# Side-chain substitutions in a minibinder for a DUF721 domain-containing protein

The target was a DUF721 domain-containing protein from the FCB group.

Target sequence: MSDKPIRLGDALRTFLEESKVGERLEEATVVPEWAERVGPRIAAVTTPLRVSRGTLLVAVRSSAWMMELRLMEREIVRRLNEGRQRGRIEKIRFVMSDDPHGKGE

Starting binder sequence: NDNSEEAKKERKRMAKESLKLGKKIAKRKKDKDMLAFINKAEKSGVVKAEEIFKILKFILLNFDDDEIQTVLRLVRFFLKSDIDEVVLN

Predicted complex (target, then binder):
Amino acid sequence: MSDKPIRLGDALRTFLEESKVGERLEEATVVPEWAERVGPRIAAVTTPLRVSRGTLLVAVRSSAWMMELRLMEREIVRRLNEGRQRGRIEKIRFVMSDDPHGKGE
Amino acid sequence: NDNSEEAKKERKRMAKESLKLGKKIAKRKKDKDMLAFINKAEKSGVVKAEEIFKILKFILLNFDDDEIQTVLRLVRFFLKSDIDEVVLN
Repeated sequence: MSDKPIRLGDALRTFLEESKVGERLEEATVVPEWAERVGPRIAAVTTPLRVSRGTLLVAVRSSAWMMELRLMEREIVRRLNEGRQRGRIEKIRFVMSDDPHGKGE
Repeated sequence: NDNSEEAKKERKRMAKESLKLGKKIAKRKKDKDMLAFINKAEKSGVVKAEEIFKILKFILLNFDDDEIQTVLRLVRFFLKSDIDEVVLN
């Protein structure tokens, strides 16, 4: 321990454990993890935008899915939090995507 | 672990991005000492693990909300990396 050269990953991990930013970053990991947590059907019609203070903001591209997603919120939150010790998600805010469907690009 | 050319390119890219973000934040915070530190490390052409860690700590203590996904990407990469140093040139 005292005579080892710095192990970058270990030093970084220790710093994150000792600082408030660690929780802020753990919360933010939910964005890149969204698709694998909710599965391909939900991922195809959603885009996770950001997390703030336990609330995940998710844009929904399909109005048909909006009601179903709101009914599934508790289950989705459970999936997002599985194995998550820090940065747990408390709720999801689903908003309609302002999607220009006809852009074609 | 992976000494492929792809792994070397990725380590170089992530180190360079860390220095770039660190300089951006140092300028924003008017931290002349950190800016000089980063410039010196960059000029040497080789960035040691200790230097990368110092830069990442500075970033973690000072980033703005719109930088969080970039910070997360950098942190996740270096958390799983066992790097002694990164050659920039």

All structures and binding effects described here were inferred by computation, and none was observed experimentally.

## Helix 3 and the end of helix 4

The L60Y mutation, in helix 3 of the binder, was predicted to impair binding severely. L60 lay against a hydrophobic patch formed by target F15, L16, V21 and L25. Tyrosine reached the same residues, but the neighbours rearranged: binder F63 and I68 gained contact with target L25, while binder V75 lost it. A rigid ring with a polar hydroxyl was probably a poor fit for this patch. The starting design remained the current lead.

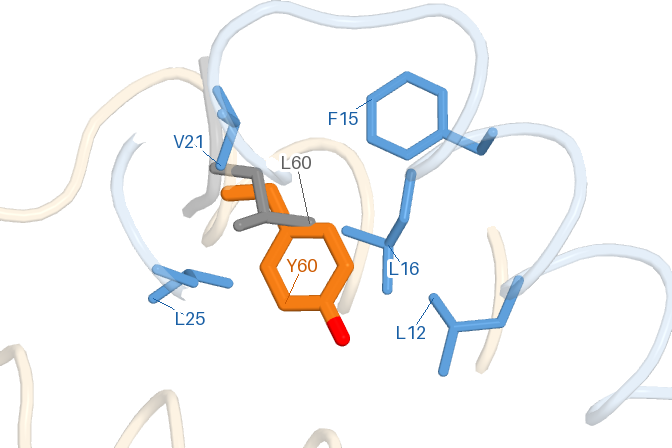
L60Y beside target L12, F15, L16, V21 and L25, with the old side chain in gray, the new one in orange and target residues in blue. These views use one predicted model apiece and draw its polar contacts as dashes; the description keeps to bonds found in a majority of the models.

I52P, also in helix 3, left predicted affinity about the same. Proline preserved the contact with target L8, which also gained a contact with binder L56 and a backbone hydrogen bond with binder I83. Binder F53, however, lost target I6, and binder L60 lost target L25. These changes may have offset one another, and the mutation was not kept.

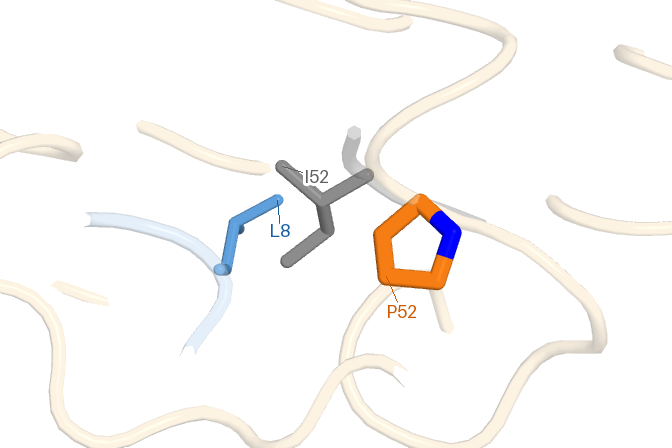
I52P with target L8.

L79Y, in helix 4, performed much like the current lead in silico. The leucine touched target L12, R13 and L16 and made a backbone hydrogen bond to R13. Tyrosine gave up L12 but stayed against R13 and L16 and still hydrogen-bonded to R13. This partly polar site evidently had room for a ring, though it offered no advantage and was not retained.

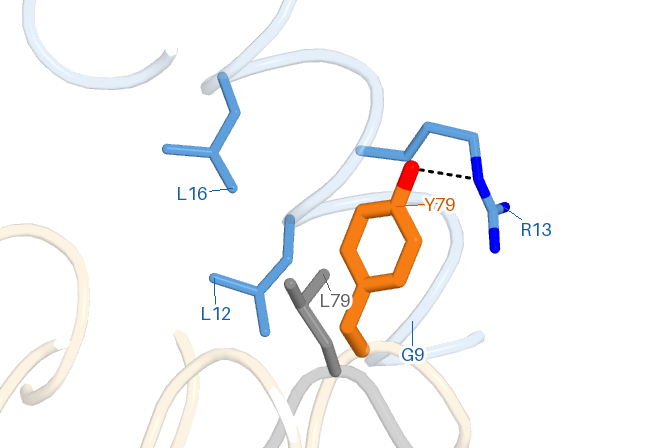
L79Y with target G9, L12, R13 and L16.

Predicted affinity was also essentially unchanged by A49Q in helix 3. The alanine only grazed target I6 and L8, whereas glutamine reached far enough to hydrogen-bond to the L8 backbone. Meanwhile, binder F53 lost target I6 and binder L60 lost target L25. The new bond may merely have compensated for that packing, or replaced a bond to water. A49 stayed.

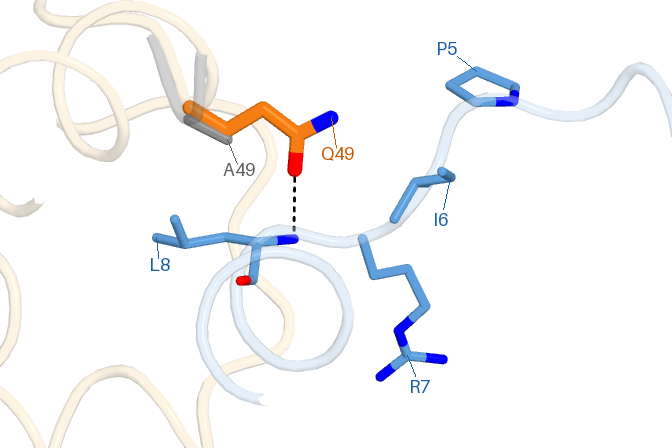
A49Q with target P5, I6, R7 and L8.

L79E, in helix 4, was predicted to improve binding. Glutamate kept the contact with target R13 but lost leucine's contacts with L12 and L16 and the backbone hydrogen bond; elsewhere, binder I68 gained target L25. A negative charge beside an arginine could have been favourable, but no salt bridge appeared, so the contacts did not fully explain the gain. This mutant became the current lead.

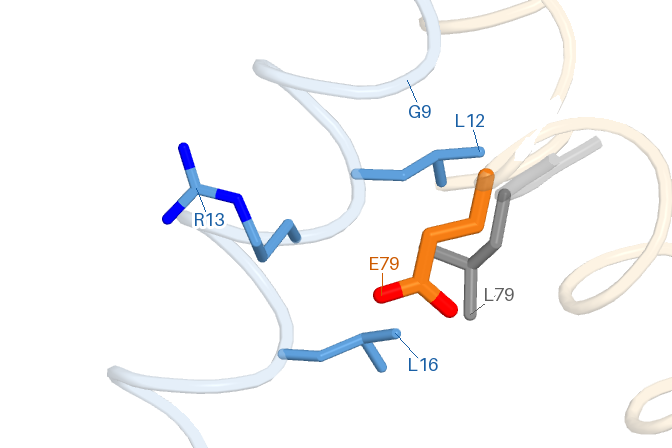
L79E with target G9, L12, R13 and L16.

In the loop after helix 4, D82E had no appreciable effect on predicted binding. Aspartate already formed a salt bridge with target R7. The longer glutamate kept that bridge and added some packing against the arginine. Either acid seemed able to supply the charge pairing, and D82 was retained.

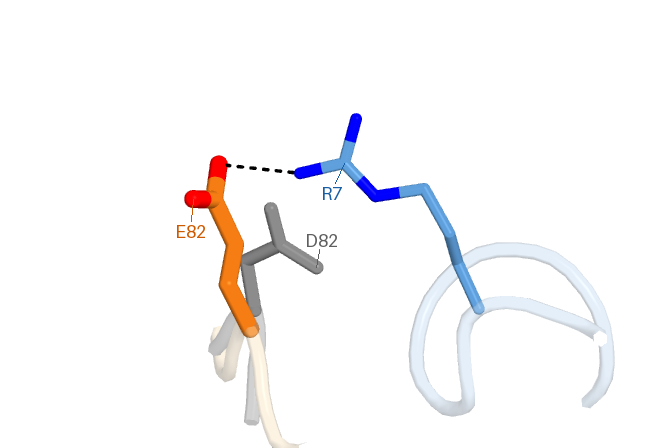
D82E with target R7.

## The body of helix 4

Predicted affinity was lower with Q69R. Binder Q69 hydrogen-bonded to the backbone of target A28 and rested against V31, whereas arginine only brushed V31 and P32. Nearby, binder I68 lost target R24 and L25. The neutral amide seemed better matched to this spot than a longer, charged side chain, and the mutation was dropped.

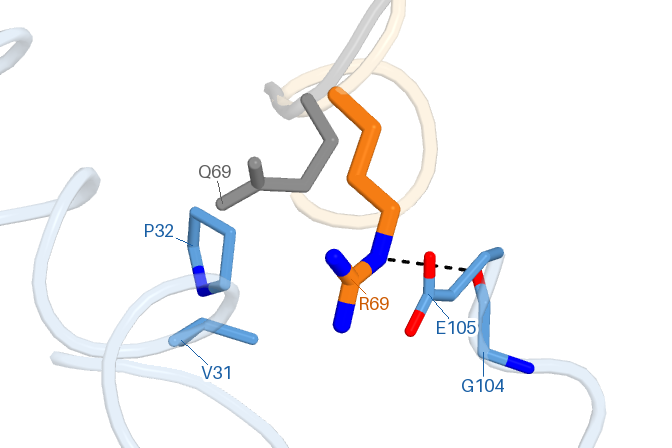
Q69R, with the old binder laid onto the new pose, near target V31, P32, G104 and E105.

The V75L mutant underperformed the current lead in silico. Valine touched target L25, while leucine contacted target L12 instead. Binder F63 and L72 picked up L25, but binder I68 lost target R24 and binder Q69 lost its hydrogen bond to target A28. Although the chemistry remained hydrophobic, the extra length probably disturbed the seating of helix 4. V75 was kept.

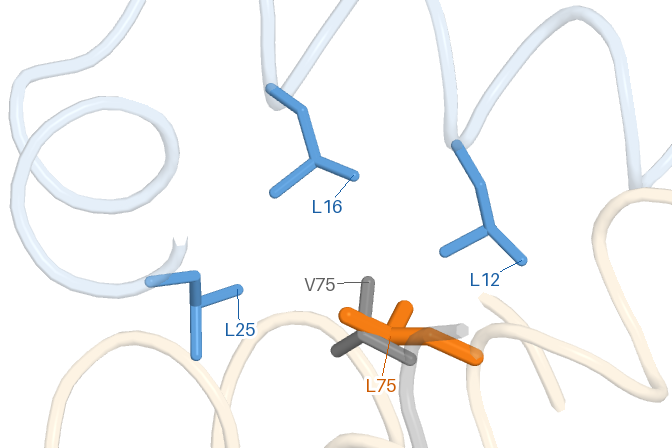
V75L with target L12, L16 and L25.

I68Y was predicted to diminish binding. The isoleucine sat among target R24, L25 and A28. Tyrosine kept A28 but otherwise reached a different surface, touching target V31 and R50 and hydrogen-bonding to the backbone of target L49. Binder Q69 lost both its hydrogen bond and its packing. The ring appeared to win distant contacts at the expense of the local fit, and it was not carried forward.

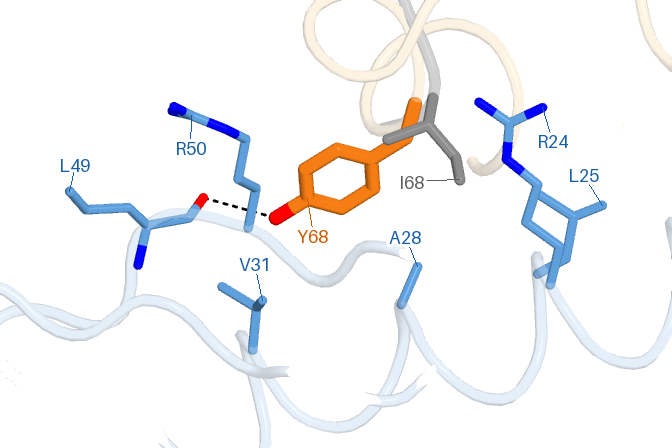
I68Y with target R24, L25, A28, V31, L49 and R50.

With L72Q, predicted affinity fell below that of the current lead. Leucine rested on target A28 and T29, and glutamine exchanged this packing for a hydrogen bond to the backbone of target L25. Binder I68 also lost target R24, and binder Q69 lost its hold on target A28 and V31. A polar bond apparently could not replace leucine's fit against these small residues, so L72 stayed.

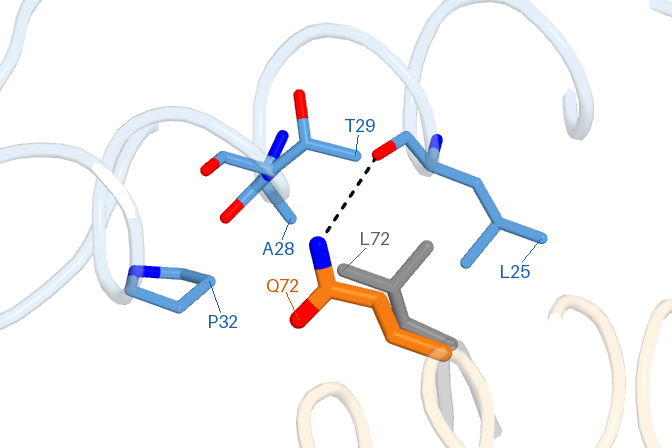
L72Q with target L25, A28, T29 and P32.

## The hydrophobic faces of helices 3 and 4 and the loop between them

L56R, in helix 3, was predicted to impair binding drastically. Leucine lay against target L12, which arginine scarcely reached. The losses spread along the helix: binder I52 came away from target L8, and binder F53 and K57 from target F15. Placing a long, charged side chain in this nonpolar face probably loosened the helix as a whole. The mutant was discarded.

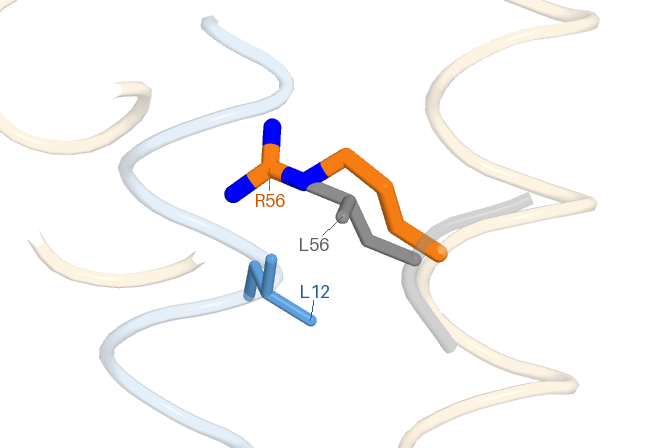
L56R with target L12.

L72M, in helix 4, underperformed in silico. Methionine contacted target L25 in place of A28 and T29. Binder F63 gained target L25 and a backbone hydrogen bond to target R24, but binder L56 lost target L12 and binder I68 lost R24. Both methionine and glutamine had abandoned A28 and T29, suggesting that leucine's branched shape mattered and hydrophobicity alone was insufficient. The current lead stood.

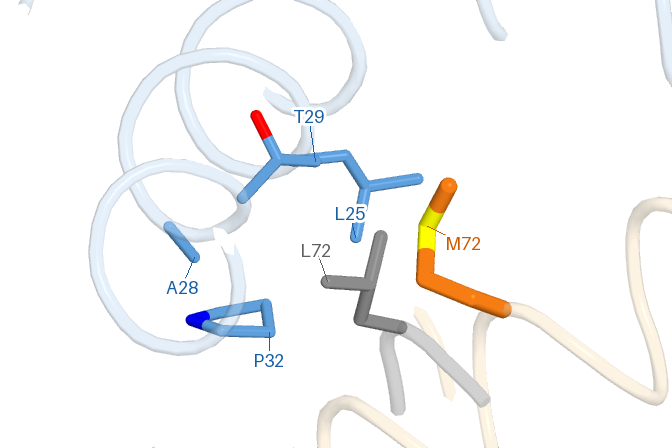
L72M with target L25, A28, T29 and P32.

Predicted affinity was higher with F63M, in the loop joining helices 3 and 4. Phenylalanine touched target V21 and R24, and methionine kept only R24. However, binder L72 gained target L25 and binder E79 gained target L12. The slimmer, more flexible side chain may have let helix 4 settle more closely against the target. This mutant, carrying both L79E and F63M, became the current lead.

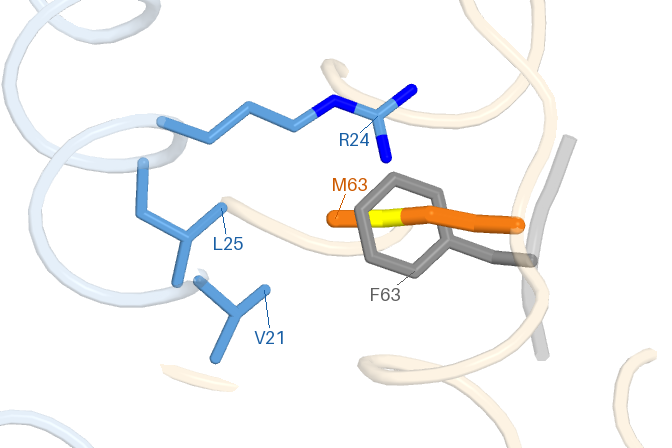
F63M with target V21, R24 and L25.

## Charged positions and their surroundings

K27E, in helix 1, made no real difference to predicted binding. Neither lysine nor glutamate maintained contact with the target, so the charge reversal presumably lay too far from the interface to matter. It was not adopted.

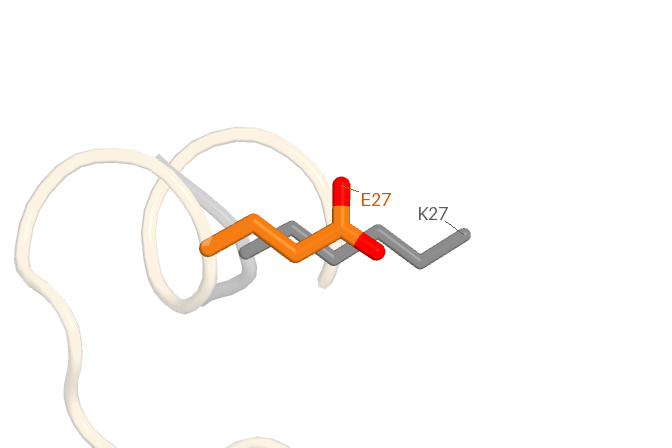
K27E, with no target residue close enough to be drawn.

E79L, which restored the original residue in helix 4, performed on a par with the current lead in silico. By this stage, glutamate touched target L12 and R13 and made a backbone hydrogen bond to R13. Leucine did the same and added L16, while binder I83 lost target L8. The earlier advantage of glutamate was thus not evident alongside M63, which argued against an essential role for its charge. E79 was nevertheless retained.

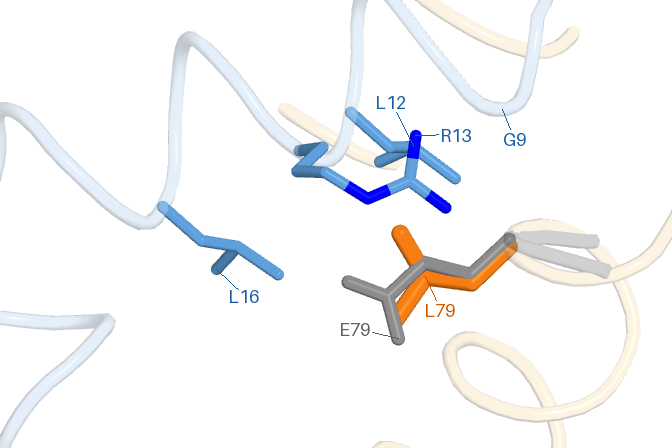
E79L with target G9, L12, R13 and L16.

D65S, near the start of helix 4, was predicted to diminish binding. Aspartate formed a salt bridge with target R24, whereas the short, neutral serine made no lasting contact with the target. With no other contacts changed, the missing charge pair was the most likely cause. D65 was kept.

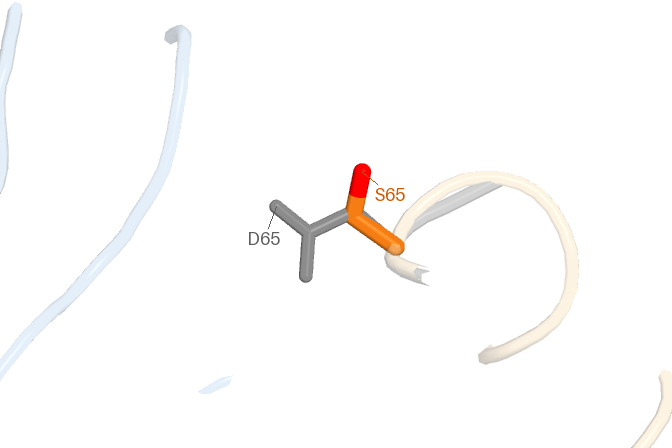
D65S, with the old binder laid onto the new pose and no target residue close enough to be drawn.

## The surfaces around target L8, F15 and V21

Predicted affinity held roughly steady with I83T, in the loop after helix 4. Isoleucine leaned on target L8, which the smaller, more polar threonine only skimmed. That contact seemed dispensable, perhaps because binder I52 and F78 also covered L8. The current lead was unchanged.

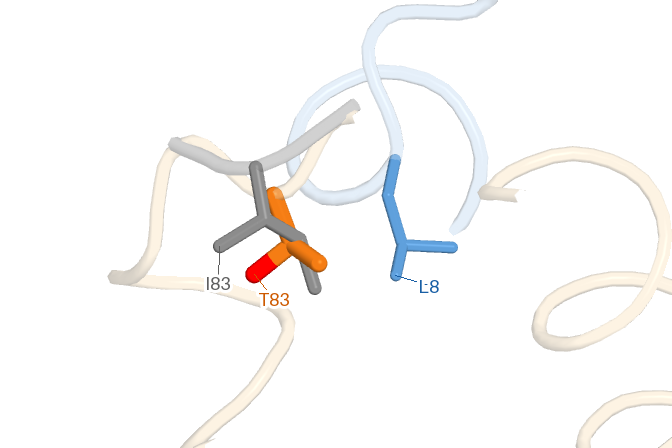
I83T with target L8.

L60M, in helix 3, was predicted to be neutral for binding. Methionine kept leucine's contacts with target F15, V21 and L25 but not L16. Binder M63 gained target L25, while binder E79 lost target L12. Set against the tyrosine mutant, this suggested that the patch accepted a flexible nonpolar chain of roughly leucine's size far more readily than a bulky, polar-tipped ring. L60 remained in place.

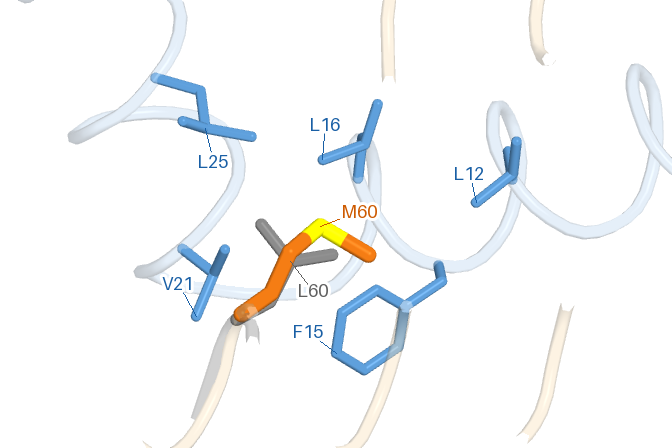
L60M with target L12, F15, L16, V21 and L25.

The M63Y mutant, altered in the loop between helices 3 and 4, underperformed the current lead by a wide margin in silico. Tyrosine kept methionine's packing against target R24 and added a hydrogen bond to it, and binder R76 gained a salt bridge with target E33. However, binder Q69 lost its hydrogen bond to target A28, and binder E79 lost target L12. Both aromatic residues had now fared worse than methionine, suggesting that a ring here hindered the placement of helix 4, although the contacts did not account for the size of the drop. The mutation was rejected.

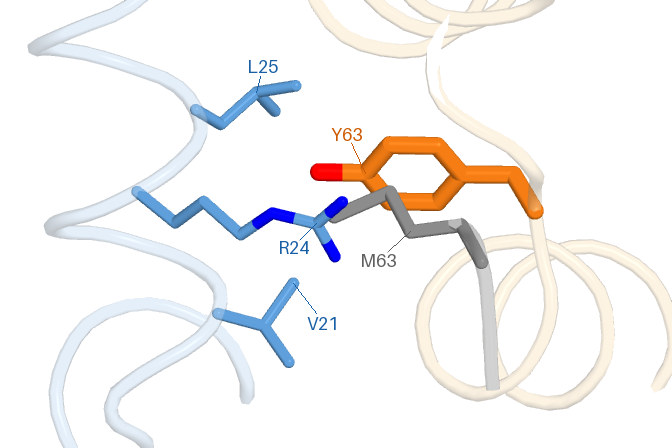
M63Y with target V21, R24 and L25.

## The resulting design and the target's preferences

The best design overall carried F63M and L79E. It outperformed the starting design in silico, and its interface was predicted with confidence.

Final binder sequence: NDNSEEAKKERKRMAKESLKLGKKIAKRKKDKDMLAFINKAEKSGVVKAEEIFKILKFILLNMDDDEIQTVLRLVRFFEKSDIDEVVLN

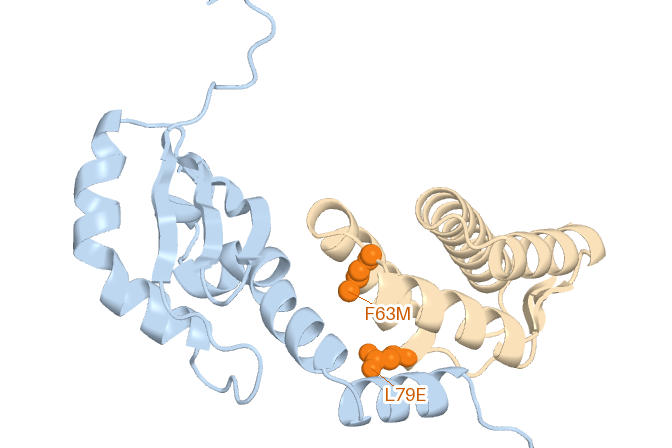
The whole final complex, with the target in pale blue, the binder in pale orange and the side chains that differ from the start as orange spheres.

The predictions favoured a closely fitted nonpolar surface over target L8, L12, F15, L16, V21 and L25. In binder helix 3, position 56 suited leucine and position 60 either leucine or methionine. Binder F53 spanned target L8, A11, L12 and F15, although it was never varied. In helix 4, the branched residues I68, L72 and V75 were each preferred to the replacements tried, and they covered the target from R24 to P32. In the connecting loop, flexible methionine was favoured at binder position 63.

Among polar contacts, the predictions supported an acid at binder position 65 to pair with target R24, and glutamine at 69 to reach the backbone of target A28. Either acid served at binder position 82, opposite target R7. Position 79, beside target R13, accepted glutamate, leucine or tyrosine, with glutamate ahead only before F63M was introduced. Binder positions 27, 49, 52 and 83 tolerated the substitutions tested.

The changes to avoid, according to the predictions, were arginine at binder position 56 or 69, tyrosine at 60, 63 or 68, a longer side chain at 75, an unbranched one at 72, and loss of the acid at 65. New hydrogen bonds did not make up for disturbed packing, so the predictions favoured side chains that fitted their own site while leaving their neighbours seated on the target.